Interviewer: The target is ferredoxin from Actinomycetes: MAYVIGPACVDIMDRSCMEECPVDCIYEGMRKLYINPVECIDCGACETACPEQAIAVDRLAKPEHREDNRRFFTEPLPGRTEPLGTPGGATGLGPVGVDTPLVAGAAS

The starting minibinder is: SPPRRLTKRIVEIYEENKNSGLSSEELAEKAYNEVKSEFGEMSEEDLLHFIRAILEAIFKNPEIYERIKARFQ

In silico complex, binder last:
């Protein structure tokens, strides 16, 4: 199972979850952070770390948010031709700097 | 941070015991007993869950071990 970052993260991006992730699988969009569900090892450190309580285990996350976190990696993001896939580490990749269409269109 | 400190300790314990023949669950119990007094700020449930998640991942995929090592060493 994986953890999912929900809309409470939008326009906040505290980033404590990124610091605590032992496998470095949390990636930065423009307005929200995203957990790669293939790379996640289900340890829960990110959920505890988030002061906005934006993170939940995938079973408890709303389906729309769970699927959107997955799509960040499996579908080409706006302005791109290829999906990110499983990049193998957020620190090495750096900020992605773009959101899924769902998050980009979300109200502030 | 407790998760970062804990991860370092788990990797150390794994390295000390990788030739022992212990299963991931047996090593998780051993690790929990070795570190529980060092991590009183974590509940027993959270501590054991974290230890299991790390060790199960390492046992299933050696690339995860290298990835965790690189991140915290």

Designer: Every structure here is a model, and each change's effect on binding is computed rather than measured.

Interviewer: How does R4L/R67Y fare?

Designer: The binder's R4 rests on target E20 and hydrogen-bonds to E19's backbone. R67 touches target V23 and G88, bonds to V23's backbone and forms a salt bridge with E39. The pair is predicted to weaken binding greatly, so the starting design remains the baseline. L4 keeps only the E20 contact. Y67 bonds to the V23 and G88 backbones, but the E39 bridge disappears, as does binder R71's bridge to target D24. Removing positive charges opposite an acidic surface probably hurts, though neither change is isolated.

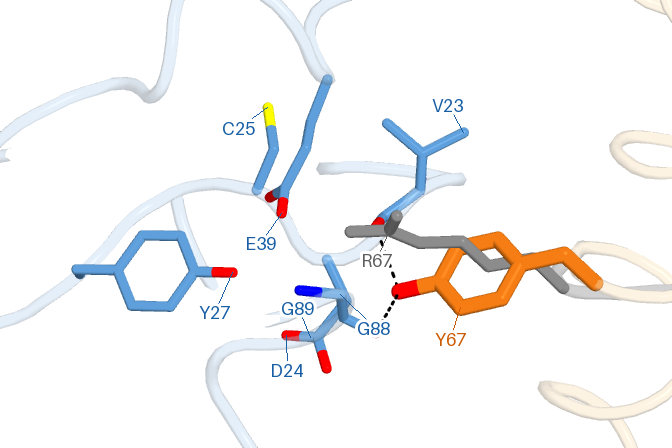
R67Y near target V23, E39 and G88, with the old side chain gray, the new one orange and target residues blue. Here and below, any dashes link polar atoms that lie close in one sampled model; only those that persist from model to model count as bonds in the text.

Interviewer: What about P3H/H49F?

Designer: Binder P3 lies against target E20 and A45, while H49 touches C43 and hydrogen-bonds to D42's backbone. Predicted binding is essentially unchanged, and the baseline stays. H3 touches target A45 and T48, F49 keeps C43 without the D42 bond, and binder R71 gains a bond to target T91. Gains and losses may cancel.

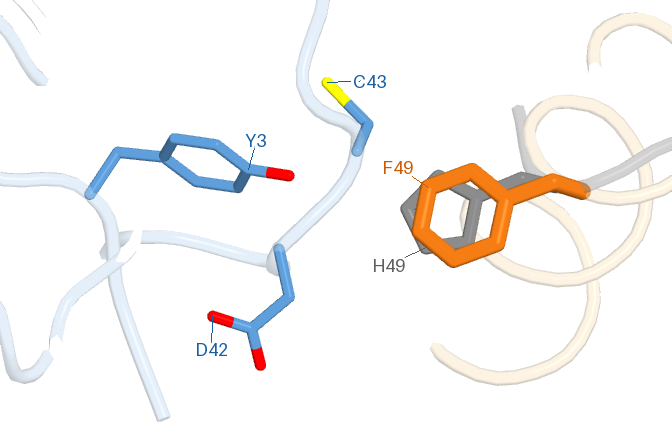
H49F beside target Y3, D42 and C43.

Interviewer: And R71K?

Designer: R71, in the binder's fourth helix, bonds to the backbones of target M18 and C21, touches P22 and forms a salt bridge with D24. The change is computed to be neutral and is not adopted. Lysine gives up some packing but keeps those bonds and the bridge, suggesting that a long, positive hydrogen-bond donor is what matters here.

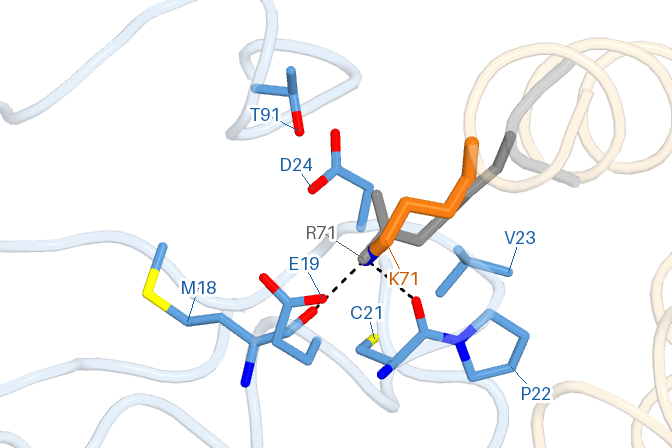
R71K with target M18, C21, P22 and D24.

Interviewer: What does R67E do?

Designer: It reverses the charge of the binder residue touching target V23, G88 and E39. This is computed to be unfavorable, so arginine stays. E67 makes no lasting contact with the target, plausibly because E39 repels it and it cannot donate a hydrogen bond to V23's backbone.

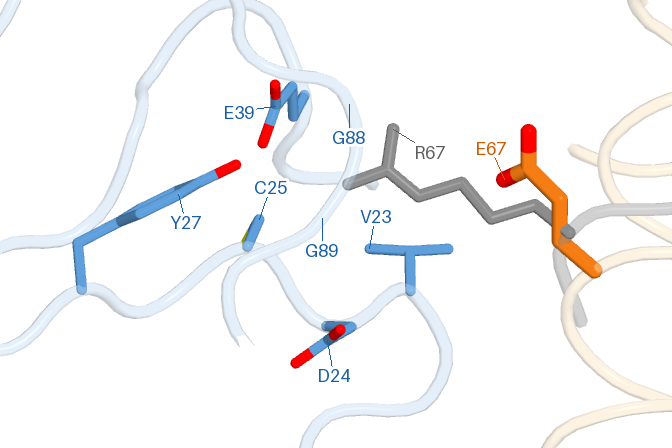
R67E near target V23, E39 and G88.

Interviewer: What happens with E12K?

Designer: E12, in the binder's first helix, has no persistent target contact. The change is predicted to boost binding and enters the baseline. K12 makes no steady contact either, and binder R4 comes off target E20, so contacts do not explain the gain. A more positive binder may suit this acidic target at longer range.

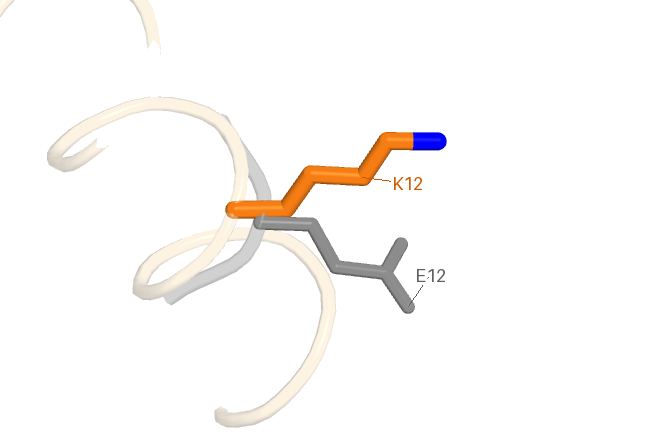
E12K, with no target residue near enough to draw.

Interviewer: How about H49K/F50I?

Designer: Both sit in the binder's third helix against target C43, with H49 also bonded to D42's backbone. The design is inferior by the score and is dropped. K49 still touches C43 but bonds to target Y3 instead of D42. I50 shifts to target A45, which binder P3 no longer touches. Losing the backbone bond or the aromatic packing could be responsible.

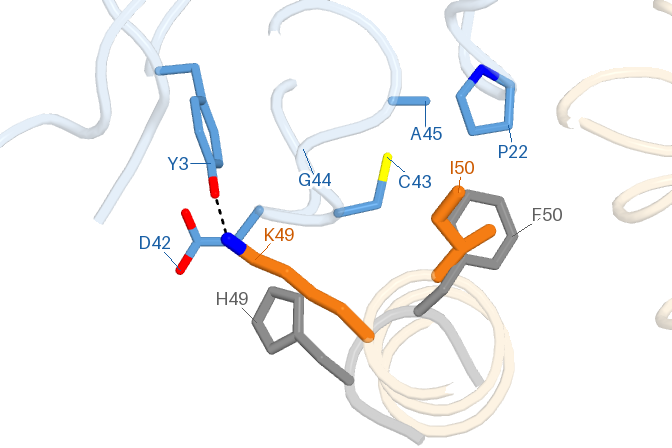
H49K/F50I with target Y3, D42, C43 and A45.

Interviewer: And F50I/I68M?

Designer: Binder F50 contacts target C43, and I68 contacts V23. This pair is predicted to destabilize the complex severely, leaving the baseline as it is. I50 again moves to A45, M68 moves to target P22, and binder R67 loses E39 and G88. The new shapes may unseat the fourth helix. Both designs containing F50I fall behind, but neither tests it alone.

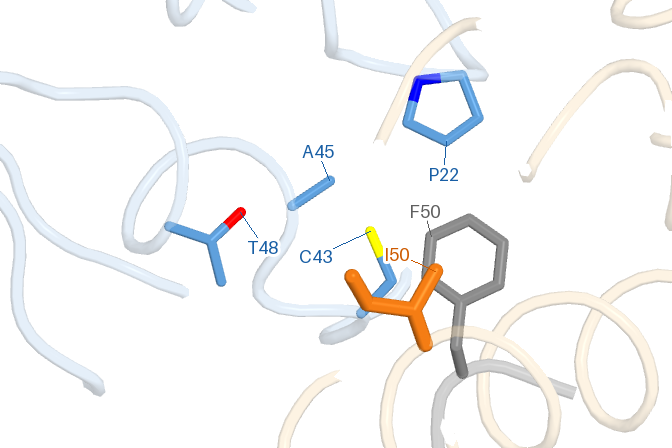
F50I near target P22, C43 and A45.

Interviewer: What comes of I54K?

Designer: In the baseline, binder I54 nestles against target P22 and I41. Lysine is computed to be highly unfavorable and is rejected. The model cannot place this binder reliably, so there are no new contacts to trust. A charge buried against that nonpolar patch is probably costly, even on an acidic target.

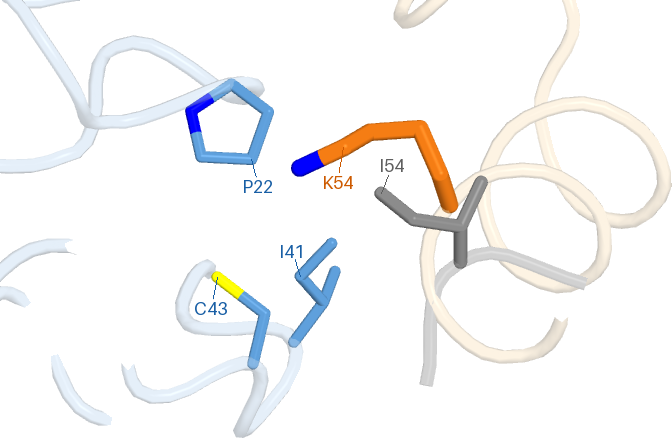
I54K beside target P22, I41 and C43.

Interviewer: How does T7S compare?

Designer: T7, in the binder's first helix, only grazes target P22. The change is predicted to strengthen binding, and it joins E12K in the baseline. Serine is just as marginal a contact, but binder I68 now reaches P22. Removing a methyl group may let the helices settle more closely around that proline.

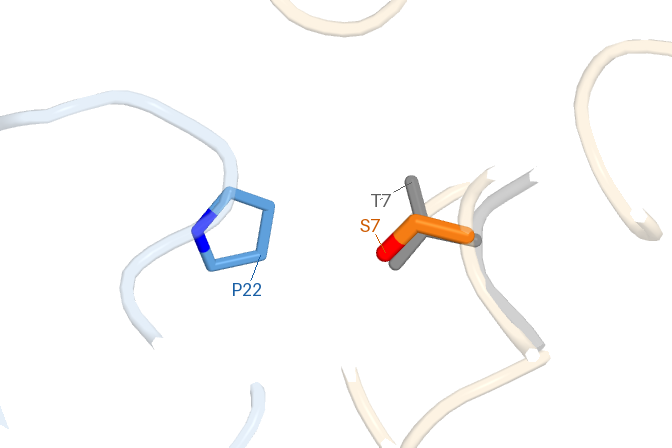
T7S next to target P22.

Interviewer: What about I54V/I64V?

Designer: Binder I54 touches target P22 and I41, while I64 just brushes V23. The design is superior by the score, and both changes are carried forward. V54 retains only I41, and V64 lightly touches V23 and I41. Smaller nonpolar side chains may allow a closer fit, but the contacts offer little explanation, and neither change can take the credit alone.

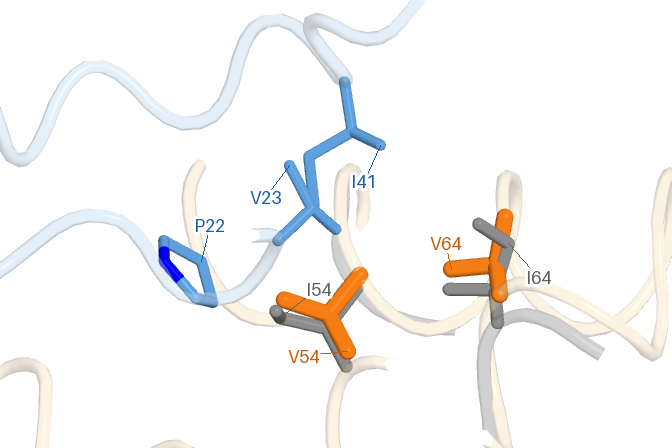
I54V/I64V with target P22, V23 and I41.

Interviewer: And P3Y/S7T?

Designer: Binder P3 sits on target E20 and A45, and S7 skims P22. The pair is predicted to diminish binding and is set aside. The tyrosine leaves E20, touching A45 and hydrogen-bonding to target T48, while binder I68 loses P22. That loss mirrors the gain with T7S, so restoring threonine probably contributes, though the tyrosine may too.

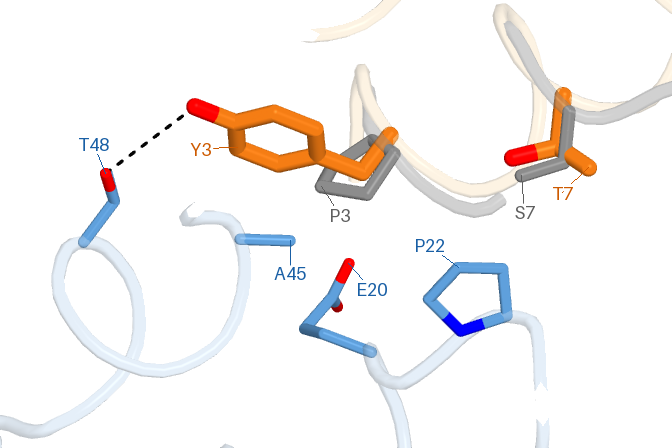
P3Y/S7T near target E20, P22, A45 and T48.

Interviewer: What does A53L/R67K give?

Designer: Binder A53 rests on target C43, and R67 engages V23, G88 and E39. Predicted binding weakens sharply, so the baseline holds. L53 touches target D42 instead, and K67 keeps only G88, bonding to its backbone. Binder H49 also loses C43, and F50 loses P22. Leucine may push the third helix away, and lysine may lack arginine's ability to span several partners; the effects cannot be separated.

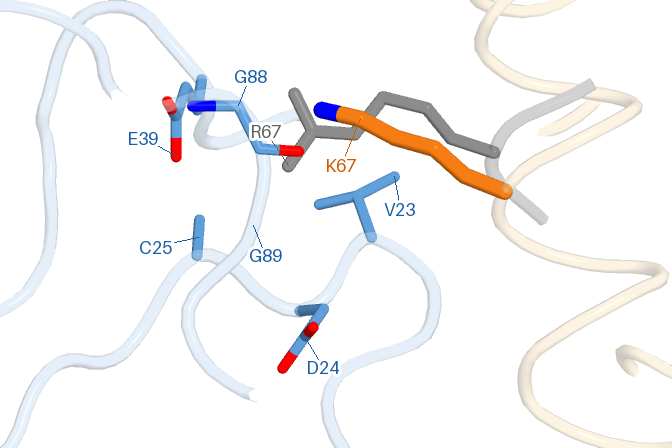
R67K near target V23, E39 and G88.

Interviewer: How does R71Y fare?

Designer: Binder R71 currently bonds to the backbones of target M18 and C21 and lies against P22 and D24. The change is computed to be strongly unfavorable and is discarded. Tyrosine merely touches D24. Since lysine preserves both the backbone bonds and predicted binding, a flexible, positive donor seems to be what is missing.

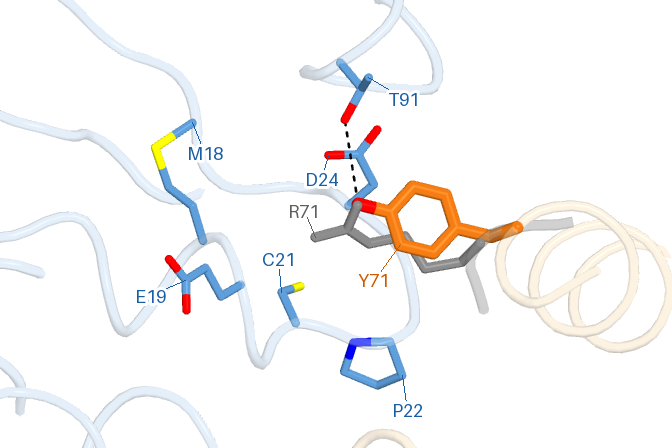
R71Y with target M18, C21, P22 and D24.

Interviewer: What about A57Y?

Designer: A57, in the binder's third helix, contacts target I41. Tyrosine is predicted to destabilize the complex, so alanine remains. Y57 keeps I41 and even adds a hydrogen bond to target D42, so the contacts do not account for the decline. The ring may be too bulky to fit comfortably.

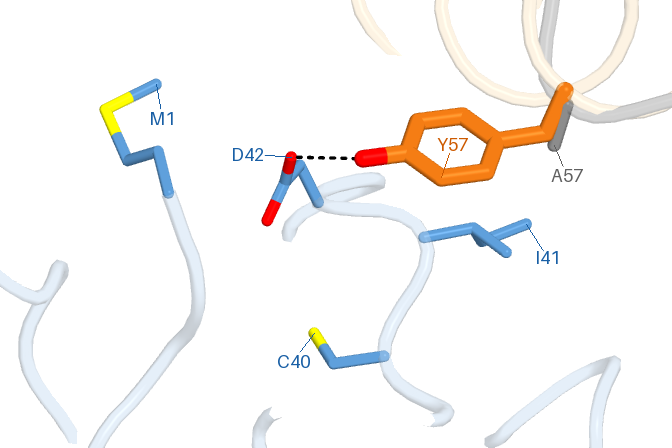
A57Y beside target I41 and D42.

Interviewer: And A57S?

Designer: This replaces the same alanine facing target I41. The design is about level by the score, and the baseline is unchanged. Serine keeps the I41 contact, which suggests that size matters more than polarity here.

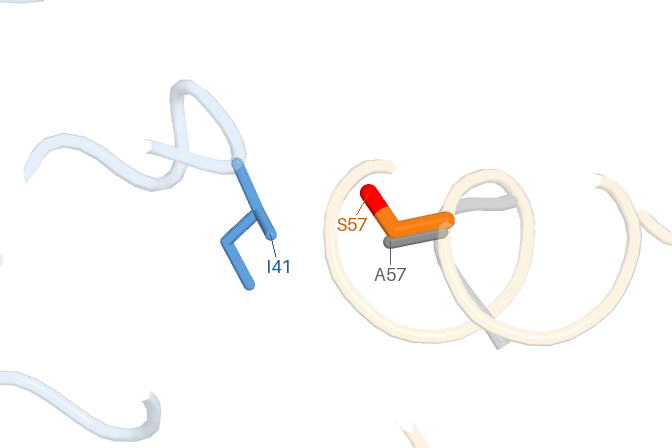
A57S next to target I41.

Interviewer: What does H49F do by itself?

Designer: Binder H49 still touches target C43 and bonds to D42's backbone. The change is predicted to diminish binding and is not kept. Phenylalanine retains C43, but its ring cannot supply that hydrogen bond, the likely cost. The neutral result for P3H/H49F may reflect compensation by P3H, or the different baseline.

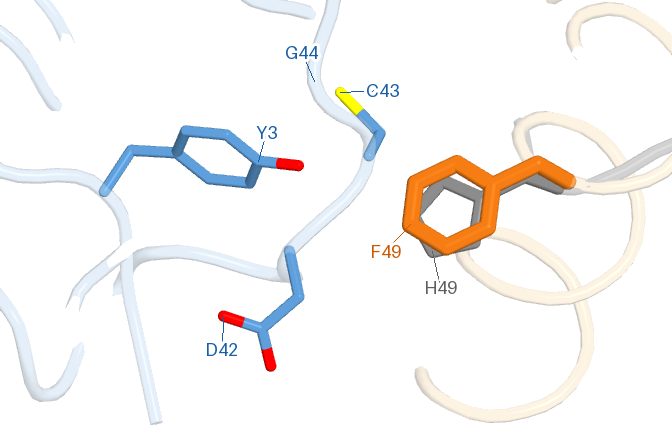
H49F with target Y3, D42, C43 and G44.

Interviewer: Which design comes out best overall?

Designer: The one carrying T7S/E12K/I54V/I64V, which is far superior to the start by the score and has a confidently modelled interface: SPPRRLSKRIVKIYEENKNSGLSSEELAEKAYNEVKSEFGEMSEEDLLHFIRAVLEAIFKNPEVYERIKARFQ

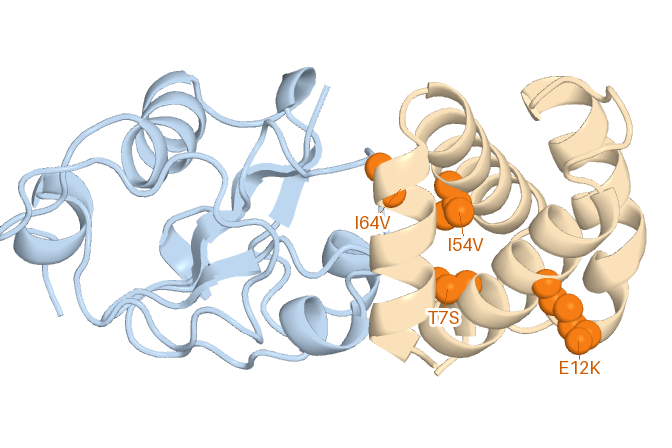
The final complex, with the target pale blue, the binder pale orange and side chains that differ from the start as orange spheres.

Interviewer: So what does this target want from a binder?

Designer: The predictions favor a snug nonpolar center flanked by hydrogen-bond donors. Binder F50, A53, V54, A57, I68 and F72 cover target P22, V23, I41, C43 and A45. They favor a nonpolar residue at 54 and alanine or serine at 57. Keeping F50, A53 and I68 looks prudent, although those are only changed in pairs.

Around that center, they favor histidine at binder position 49 for target D42's backbone, arginine at 67 for V23 and E39, and arginine or lysine at 71 for the M18 and C21 backbones. Binder S1 and P3 meet target E20 at the edge. The computed gains come from small trims, T7S and the pair I54V/I64V, and from a positive charge at 12, away from the interface.

They argue against lysine at 54, glutamate at 67, phenylalanine at 49 and tyrosine at 57 or 71. A new hydrogen bond alone is no sign of stronger predicted binding, particularly when it comes with extra bulk or displaces an existing contact.